# Reading an Antibody Interface on a Lipocalin-like Protein

The target was a lipocalin-like domain-containing protein from Undibacterium. The site on it posed a mixed chemical problem. Exposed strands offered aromatic and aliphatic side chains that favor greasy, well-fitted partners, while lysines, arginines and acidic residues lay close by and demanded compatible charge. Polar glutamines and threonines filled the gaps between them. A binder therefore had to bury nonpolar surface without stranding polar groups or setting like charges side by side.

Structures and binding changes alike were computed by a model that judged predicted interfaces; nothing here was measured in a laboratory.

Target sequence: MRIALIYAAYFATISMLTLGDLSAQVLTQTNKDLGNGYRFQESKQINVSGRWHSDRSFKFLYFEKRHLCQCTEFSISPSGQYAVYQMTGSKEIASFRRDKNTVTVHSKLPLGKLKQVTWGKIEKNVELEIQTNSAGDETTLVKRRLKLP

Starting binder, an antibody Fv with chains VH and VL: VH: DVQLQESGPSLVKPSQTLSLTCSVTGDSESAGIWSWIRKFPGNRLEYMGYVYGRAYPFYNPSLKSRISITRDTSKNQYYLDLNSVTTEDTATYYCANLGLDYWGQGTLVTVSA VL: DIVLTQSPATLSVTPGNSVSLSCRASQSIYNDLHWYQQKSHESPRLLIKYASILESGIPSRFRGRGRGTRFRLSINSVETEDFGMYFCQQRYGLSLTFGGGTKLEIK

The predicted pose of the binder on its target:
């Protein structure tokens, strides 16, 4: 009850601040247990006044008590032994190995947005699709294969 | 590419509230997680806390009863309030992102009668 | 809280020589240990992340190693620009903490 009241009051204040613009924003938050010790928290900012603005989604990935990233994208391997993710701020792509509780940063990848992670049958083997920018032009999807340590 | 700048008073009297502003410019990942750190005389660093969005703070337990970190997304600013200060709160205050790879220049706050 | 203990508190070195700085954690933090440099009148600068990964733009004379509770920062052939404070920092726990720092100064 107390947390819900604080959250509701915060939402009400935000909504009143946006009424002058004929818009209101709703901040939603979900928590999802992904199994194998992983937890996902997402927060979305959704315009409900009839005009669609930003599709802002903030993804937080945890393993047990450890905060792994504020991520633009992540994927967990089928067994849960590995996670691959891209950090929001630095755009770095990293992997986490569950049984060693170890993060590795993969700095030799093309600069771009991580779009897809495809896990091999041996989960150390992973294929990444990265959307690269052309200056003012078309975007290109680049595939890279990694062997995770 | 991201720039952070602290602002606020350089002198605060004991028992007052220390209030600082962090302004964020450049690559505007404005909904990120932003934090406050302070450096005492003698070079000890203390992580003070962060806020996620508008409602999800984390505070260092040593400060929990006195600290508030809040955010104004419309101005790309976030704020530190530290209540009931003493001379032991004299420090250089920094704002930074959660990864601590972008830091402001820091602002010295002296707490003195 | 996870306590990080840095030693020595001060390290005097002649430029051109090599040094090693220590950071010890009160519990295992795996590789979640990061190193910062702070020169006079500057903000802290990230040098090494996740114990051993060099931040972009940092000279290769800086190297980090360690895992678990013991970590070291090495500087090969110290240059005059390297003098200042060095801090280790962990983010494994919910409460981020810093070591007490090592001052690197000219001998």

Residues are numbered sequentially along each chain, not by an antibody numbering scheme. In the starting model, VH Tyr52 lay against target Ser43, Phe58 and Phe60, while VL Tyr50 covered target Val103 and Val105. Charge mattered at the edges: VL Lys49 formed a salt bridge with target Glu92, and VL Asp32 formed one with target Arg66. VL Glu55, however, sat near target Glu92, a pairing of like charges.

## Step 1: p.Leu98Gly in VH

Leu98 sat in the third CDR loop of VH, where it only grazed target His67. The substitution to glycine removed its whole side chain.

Once p.Leu98Gly was in place, the binder was predicted to bind the target more loosely. The starting design remained the best design so far. Gly98 could not be placed with confidence, so the contacts gave only a partial account. The loss of nonpolar surface near His67 was a plausible contributor.

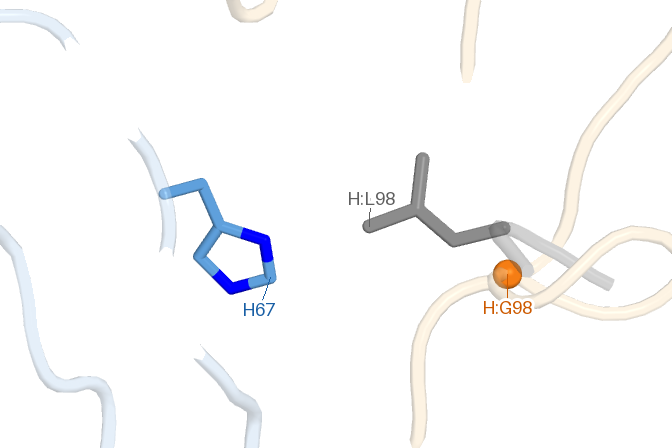
Close-up of p.Leu98Gly in VH, with the old side chain in gray, the new one in orange and target residue His67 in blue. Only one of the repeated predictions is pictured each time, with dashes for its possible hydrogen bonds; some don't hold up in repeat predictions, and the text doesn't count them.

## Step 2: p.Gly93Asp in VL

Gly93 lay in the third CDR loop of VL and made no lasting contact with the target. Aspartate gave this position a negatively charged side chain.

With p.Gly93Asp applied to the binder, binding was predicted to go up by a large margin. The substitution was carried forward, and the design containing it became the best design so far. Asp93 made a light contact with target Lys65, and the backbone of neighboring VL Tyr92 gained a hydrogen bond with the backbone of target His67. Attraction between opposite charges probably helped, though so slight a contact did not fully explain so large a gain.

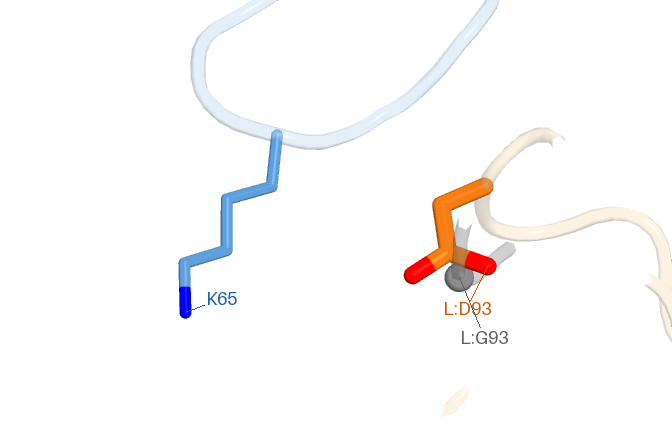
Close-up of p.Gly93Asp in VL, with the old binder laid onto the new pose and target residue Lys65 shown.

## Step 3: p.Ile33Tyr in VH

Ile33, in the first CDR loop of VH, rested against target Phe60 and Gln70. Tyrosine replaced this compact aliphatic side chain with a larger aromatic one bearing a hydroxyl.

Binding was evaluated for p.Ile33Tyr, which was predicted to hurt binding severely. Ile33 was kept. The binder shifted on the target, and Tyr33 lay against Gln70 and Thr88 without the former contact to Phe60. VH Glu29 gained a salt bridge with target Lys91, and VL Glu55 moved away from the like charge of Glu92, yet neither change made up the deficit. The likeliest reason was size: tyrosine appeared too bulky for the space that isoleucine had filled.

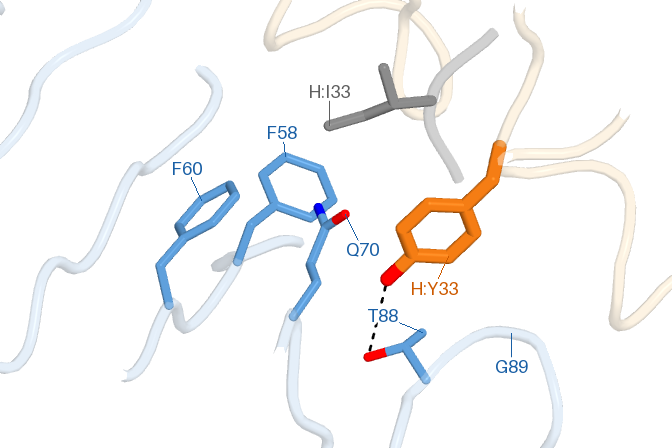
Close-up of p.Ile33Tyr in VH, with target residues Phe58, Phe60, Gln70, Thr88 and Gly89.

## Step 4: p.Tyr56Thr in VH

Tyr56, in the second CDR loop of VH, lay over target Leu27 and Gln29. Threonine kept a hydroxyl but gave up the aromatic ring.

Once p.Tyr56Thr was in place, the binder was predicted to bind the target more loosely. Tyr56 stayed in the best design so far. Thr56 held no steady contact with the target, which suggested that the smaller side chain could not replace the surface covered by the ring.

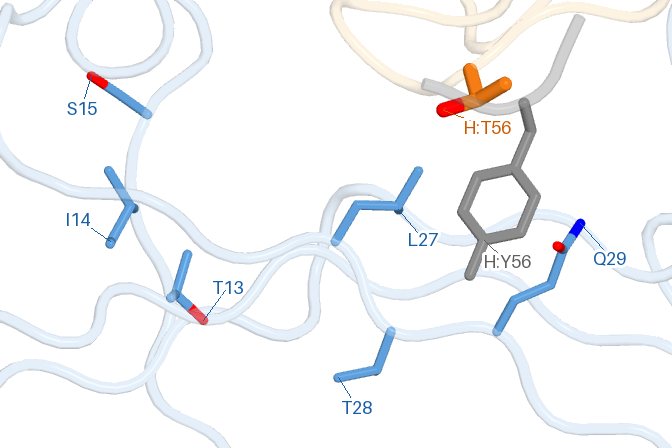
Close-up of p.Tyr56Thr in VH, with target residues Thr13, Ile14, Ser15, Leu27, Thr28 and Gln29.

## Step 5: p.Tyr56Asn in VH

The same tyrosine, with the same contacts to target Leu27 and Gln29, was next replaced by asparagine. This side chain is polar, and its amide might have been expected to suit a glutamine.

With p.Tyr56Asn applied to the binder, binding was predicted to go down. Tyr56 was again retained. Asn56 just reached Gln29 and no longer covered Leu27. Together with the threonine result, this pointed to the broad aromatic surface, rather than polarity alone, as the useful feature here.

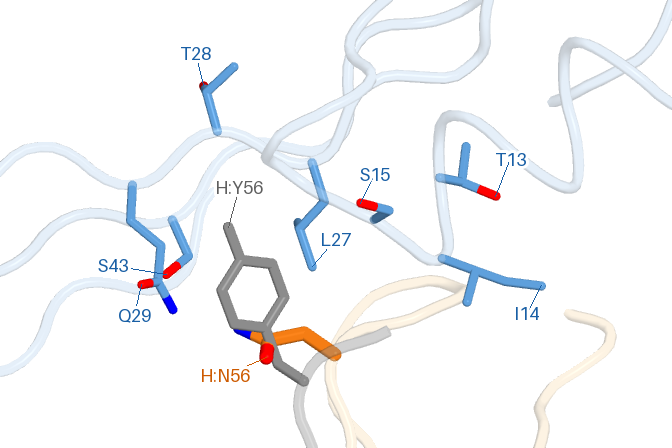
Close-up of p.Tyr56Asn in VH, with target residues Thr13, Ile14, Ser15, Leu27, Thr28, Gln29 and Ser43.

## Step 6: p.Tyr50Leu in VL

Tyr50, in the second CDR loop of VL, nestled against target Met87, Val103 and Val105. Leucine retained nonpolar character but lost the ring and its hydroxyl.

Binding was evaluated for p.Tyr50Leu, which was predicted to hurt binding severely. The best design so far kept Tyr50. The model did not place Leu50 reliably, so its contacts could not explain the result. Nonpolar character alone was evidently not enough in the prediction.

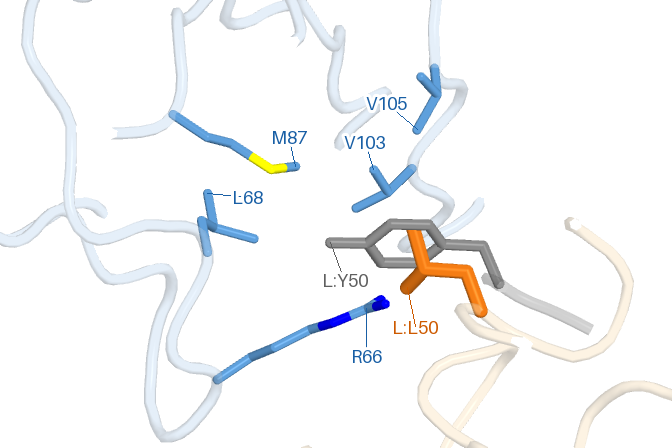
Close-up of p.Tyr50Leu in VL, with target residues Arg66, Leu68, Met87, Val103 and Val105.

## Step 7: p.Tyr50Trp in VL

Here the tyrosine that covered target Met87, Val103 and Val105 gave way to tryptophan, which is aromatic but larger and has no hydroxyl.

Once p.Tyr50Trp was in place, the binder was predicted to bind the target far more loosely. Tyr50 was kept once more. Trp50, too, lacked a dependable placement. Since neither a smaller aliphatic nor a larger aromatic side chain sufficed, the position seemed to call for something close to tyrosine's own size and polarity, though the contacts left the exact cause open.

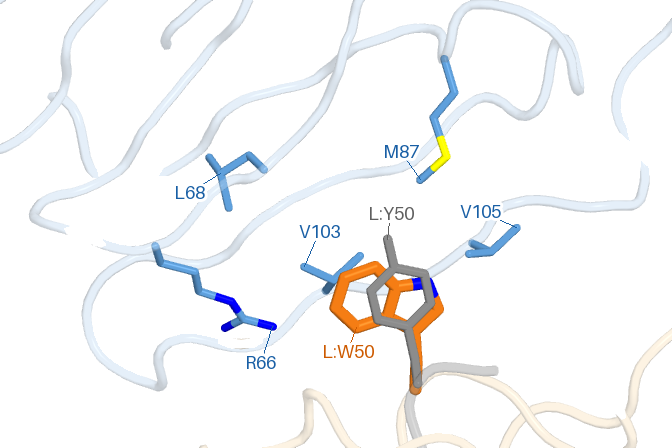
Close-up of p.Tyr50Trp in VL, with target residues Arg66, Leu68, Met87, Val103 and Val105.

## Step 8: p.Gly32Glu in VH

Gly32, in the first CDR loop of VH, brushed against target Phe58 and Gln70. Glutamate introduced a longer, negatively charged side chain.

With p.Gly32Glu applied to the binder, binding was predicted to go up. The substitution was carried forward alongside VL Asp93, giving a new best design so far. Glu32 lightly touched target Arg56 and Phe58. Its charge was opposite to that of Arg56, but the gain might equally have come from having a side chain where glycine had none.

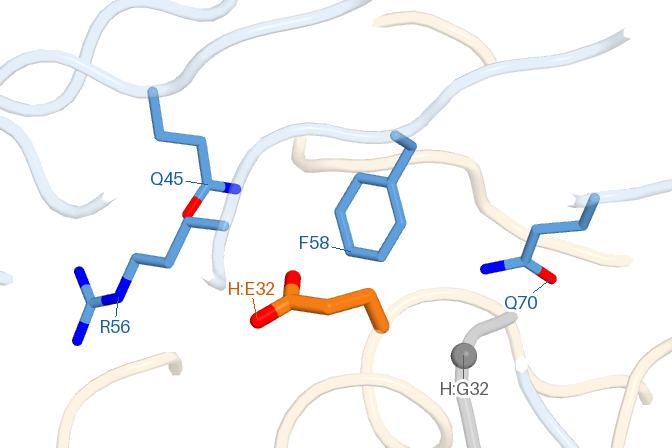
Close-up of p.Gly32Glu in VH, with target residues Gln45, Arg56, Phe58 and Gln70.

## Step 9: p.Gly99Tyr in VH

Gly99 belonged to the third CDR loop of VH and had no steady contact with the target. Tyrosine added an aromatic ring and a hydroxyl.

Binding was evaluated for p.Gly99Tyr, which was predicted to help binding. It was carried forward, joining VL Asp93 and VH Glu32 in the best design so far. Tyr99 lay against target His67, Cys69 and Met87, and its side chain formed hydrogen bonds with His67 and with the backbone of Gln70. The likely benefit was a side chain that could both cover nonpolar surface and satisfy polar groups.

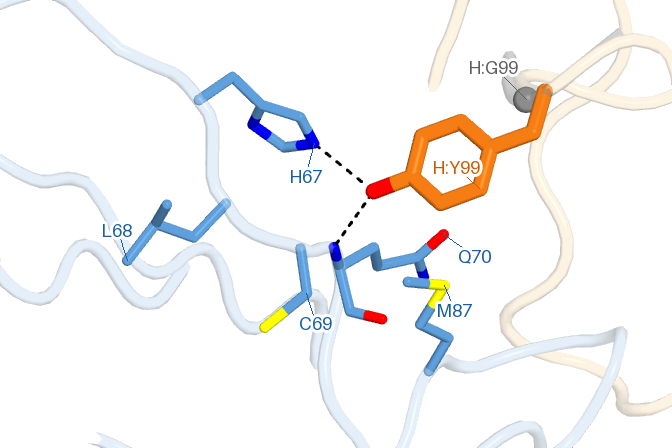
Close-up of p.Gly99Tyr in VH, with target residues His67, Leu68, Cys69, Gln70 and Met87.

## Step 10: p.Ser30Met in VH

Ser30, in the first CDR loop of VH, touched target Asp55 and used its side chain to hydrogen-bond to that residue's backbone. Methionine offered a longer, largely nonpolar side chain.

Once p.Ser30Met was in place, the binder was predicted to bind the target about as before. Ser30 was retained. Met30 settled against target Arg56, and its backbone formed a hydrogen bond to that residue, while VH Tyr52 lost its hydrogen bond to target Gln41. New contacts probably offset the lost ones.

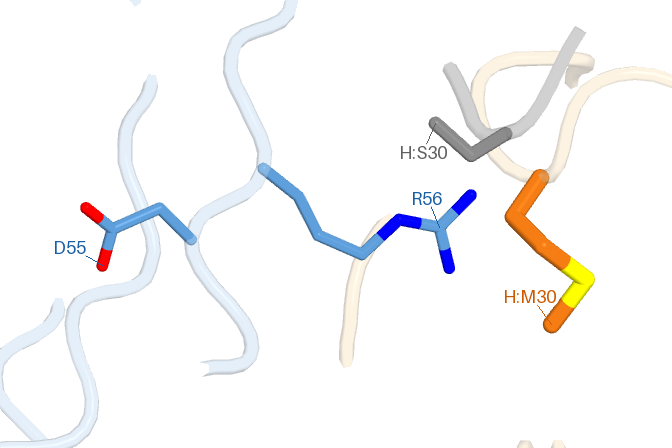
Close-up of p.Ser30Met in VH, with target residues Asp55 and Arg56.

## Step 11: p.Leu94Ile in VL

Leu94, in the third CDR loop of VL, was lodged against target Phe60 and His67. Isoleucine has the same atoms and similar greasiness, but a different branching pattern.

With p.Leu94Ile applied to the binder, binding was predicted to go down sharply. Leu94 was kept. Ile94 lost steady contact with the target, and VH Tyr99 lost its hydrogen bond to His67. New contacts arose elsewhere: VH Ala55 with Leu27, VH Tyr99 with Gln70, and VL Asp32 with Arg66. They did not compensate, which suggested that side-chain shape mattered here as well as nonpolar character.

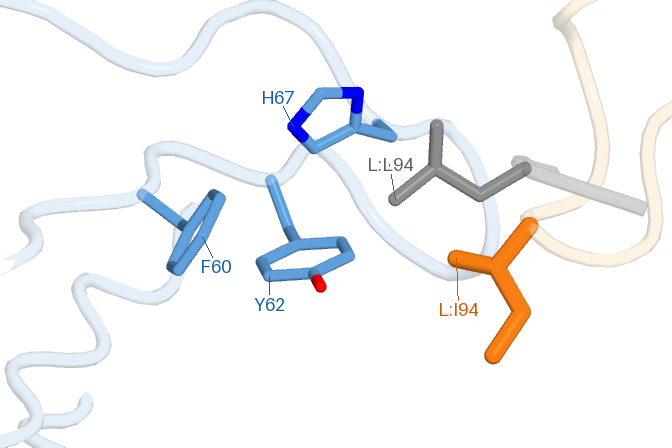
Close-up of p.Leu94Ile in VL, with target residues Phe60, Tyr62 and His67.

## Step 12: p.Arg54Asn in VH

Arg54, in the second CDR loop of VH, made only glancing contact with target Ser23. Asparagine shortened the side chain and removed its positive charge.

Binding was evaluated for p.Arg54Asn, which was predicted to neither help nor hurt binding appreciably. Arg54 stayed. Asn54 lightly touched target Leu27 and Gln45. One weak set of contacts had replaced another, consistent with the flat outcome.

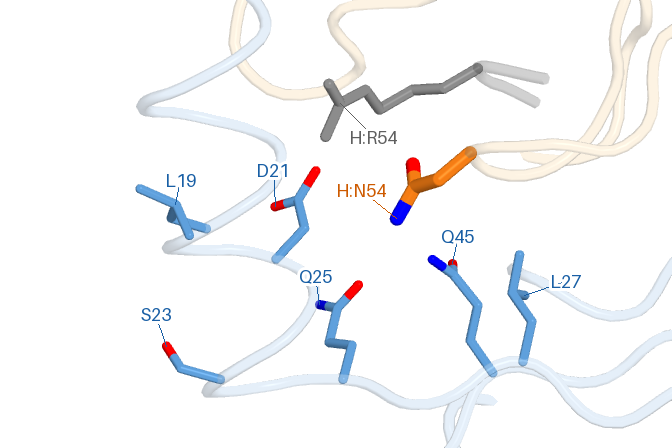
Close-up of p.Arg54Asn in VH, with target residues Leu19, Asp21, Ser23, Gln25, Leu27 and Gln45.

## Step 13: p.Glu29Thr in VH

Glu29, in the first CDR loop of VH, formed a salt bridge with target Lys91. Threonine removed the negative charge and shortened the side chain.

Once p.Glu29Thr was in place, the binder was predicted to bind the target about as tightly as before. Glu29 was retained. Thr29 had no steady contact, so the salt bridge seemed to add little net benefit. The cost of pulling charged groups away from water may have canceled much of their attraction.

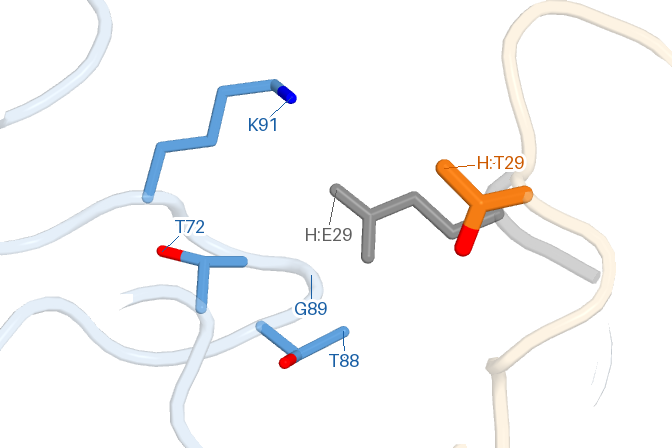
Close-up of p.Glu29Thr in VH, with target residues Thr72, Thr88, Gly89 and Lys91.

## Step 14: p.Arg54Asp in VH

Arg54, still only skimming target Ser23, was now replaced by aspartate, which reversed the charge at this position.

With p.Arg54Asp applied to the binder, binding was predicted to stay essentially flat. Arg54 remained in the best design so far. Asp54 grazed target Gln25 and Gln45, and VL Asp32 gained a salt bridge with target Arg66. As with asparagine, the weak contacts at position 54 suggested that its side chain had little influence.

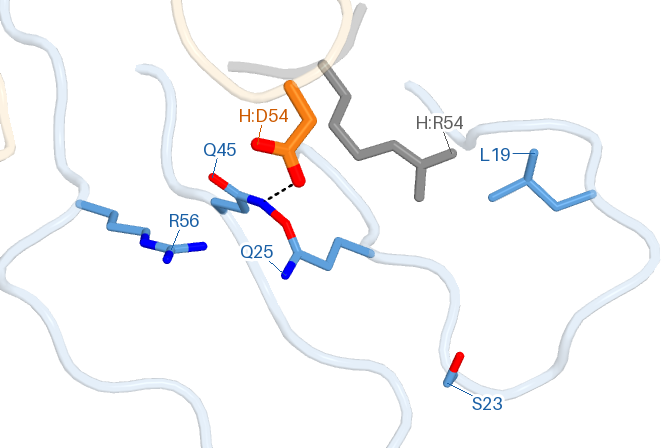
Close-up of p.Arg54Asp in VH, with target residues Leu19, Ser23, Gln25, Gln45 and Arg56.

## Step 15: p.Tyr52Phe in VH

Tyr52, in the second CDR loop of VH, lay against target Ser43, Phe58 and Phe60 and hydrogen-bonded to Gln29 and Gln41. Phenylalanine kept the ring but removed the hydroxyl.

Binding was evaluated for p.Tyr52Phe, which was predicted to leave binding about the same. Tyr52 was retained. Phe52 kept all three packing contacts but lost both hydrogen bonds. The ring therefore seemed the more important part of the side chain.

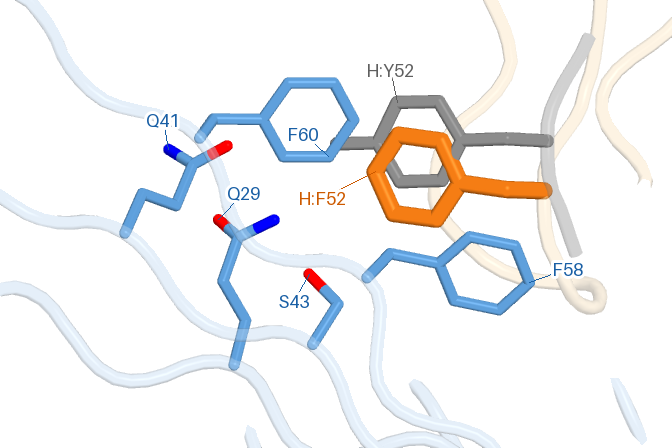
Close-up of p.Tyr52Phe in VH, with target residues Gln29, Gln41, Ser43, Phe58 and Phe60.

## Step 16: p.Glu32Leu in VH

Glu32, introduced in the first CDR loop of VH at Step 8, now made light contact with target Phe58, Thr88 and Gly89. Leucine exchanged its charge for a nonpolar side chain.

Once p.Glu32Leu was in place, the binder was predicted to bind the target about as before. Glu32 was kept. Leu32 rested against Thr88 and Gly89, and VH Ala55 gained contact with Leu27. In return, VH Tyr52 lost its hydrogen bond to Gln41, and VH Tyr99 lost contact with Cys69. The negative charge was evidently not essential at this position.

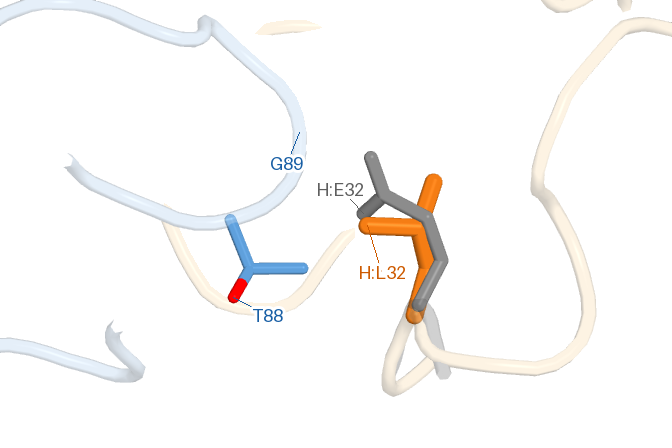
Close-up of p.Glu32Leu in VH, with target residues Thr88 and Gly89.

## The Final Design

The overall best design carried p.Gly93Asp in VL with p.Gly32Glu and p.Gly99Tyr in VH. It was predicted to bind far more tightly than the starting design.

Final binder, VH and VL: VH: DVQLQESGPSLVKPSQTLSLTCSVTGDSESAEIWSWIRKFPGNRLEYMGYVYGRAYPFYNPSLKSRISITRDTSKNQYYLDLNSVTTEDTATYYCANLYLDYWGQGTLVTVSA VL: DIVLTQSPATLSVTPGNSVSLSCRASQSIYNDLHWYQQKSHESPRLLIKYASILESGIPSRFRGRGRGTRFRLSINSVETEDFGMYFCQQRYDLSLTFGGGTKLEIK

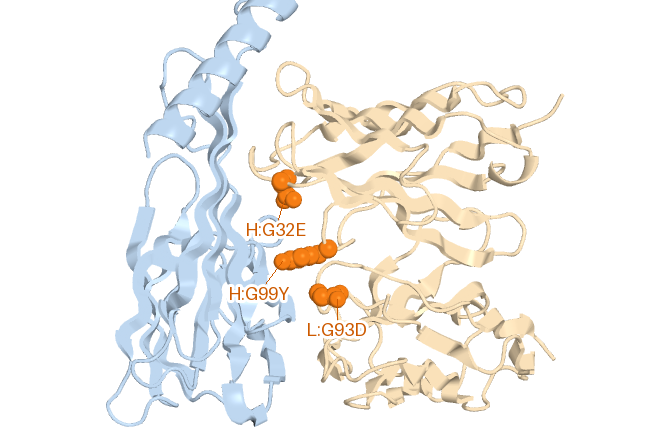
The whole final complex, with the target in pale blue, the binder in pale orange and the side chains that differ from the start as orange spheres.

## What This Target Wants from a Binder

The predictions favored a nonpolar and aromatic core with close attention to shape. In VH, Ile33 suited the area around target Phe60 and Gln70 better than tyrosine did. Tyr56 covered Leu27 and Gln29 better than threonine or asparagine. At position 52 an aromatic ring against Phe58 and Phe60 appeared sufficient, with or without the hydroxyl. Tyr99 was favored over glycine beside His67, Cys69 and Met87, where it combined ring contacts with hydrogen bonds.

In VL, Tyr50 was strongly preferred to both leucine and tryptophan against Met87, Val103 and Val105. Leu94 was strongly preferred to isoleucine near Phe60 and His67, a reminder that similar greasiness does not guarantee a similar fit. Asp93 was strongly favored over glycine near Lys65, although its light contact left part of that gain unexplained.

Other positions were more forgiving. VH position 32 favored glutamate over glycine, but leucine did about as well as glutamate. VH positions 29, 30 and 54 tolerated the changes tried, so a visible salt bridge or hydrogen bond was no assurance of a better prediction.

The predictions advised against trimming VH Leu98 or Tyr56, enlarging VH Ile33, or altering VL Tyr50 or Leu94 in the ways tried. VL Glu55 remained close to the like charge of target Glu92. No substitution tested that position, so relieving the clash was a reasonable idea rather than an established lesson.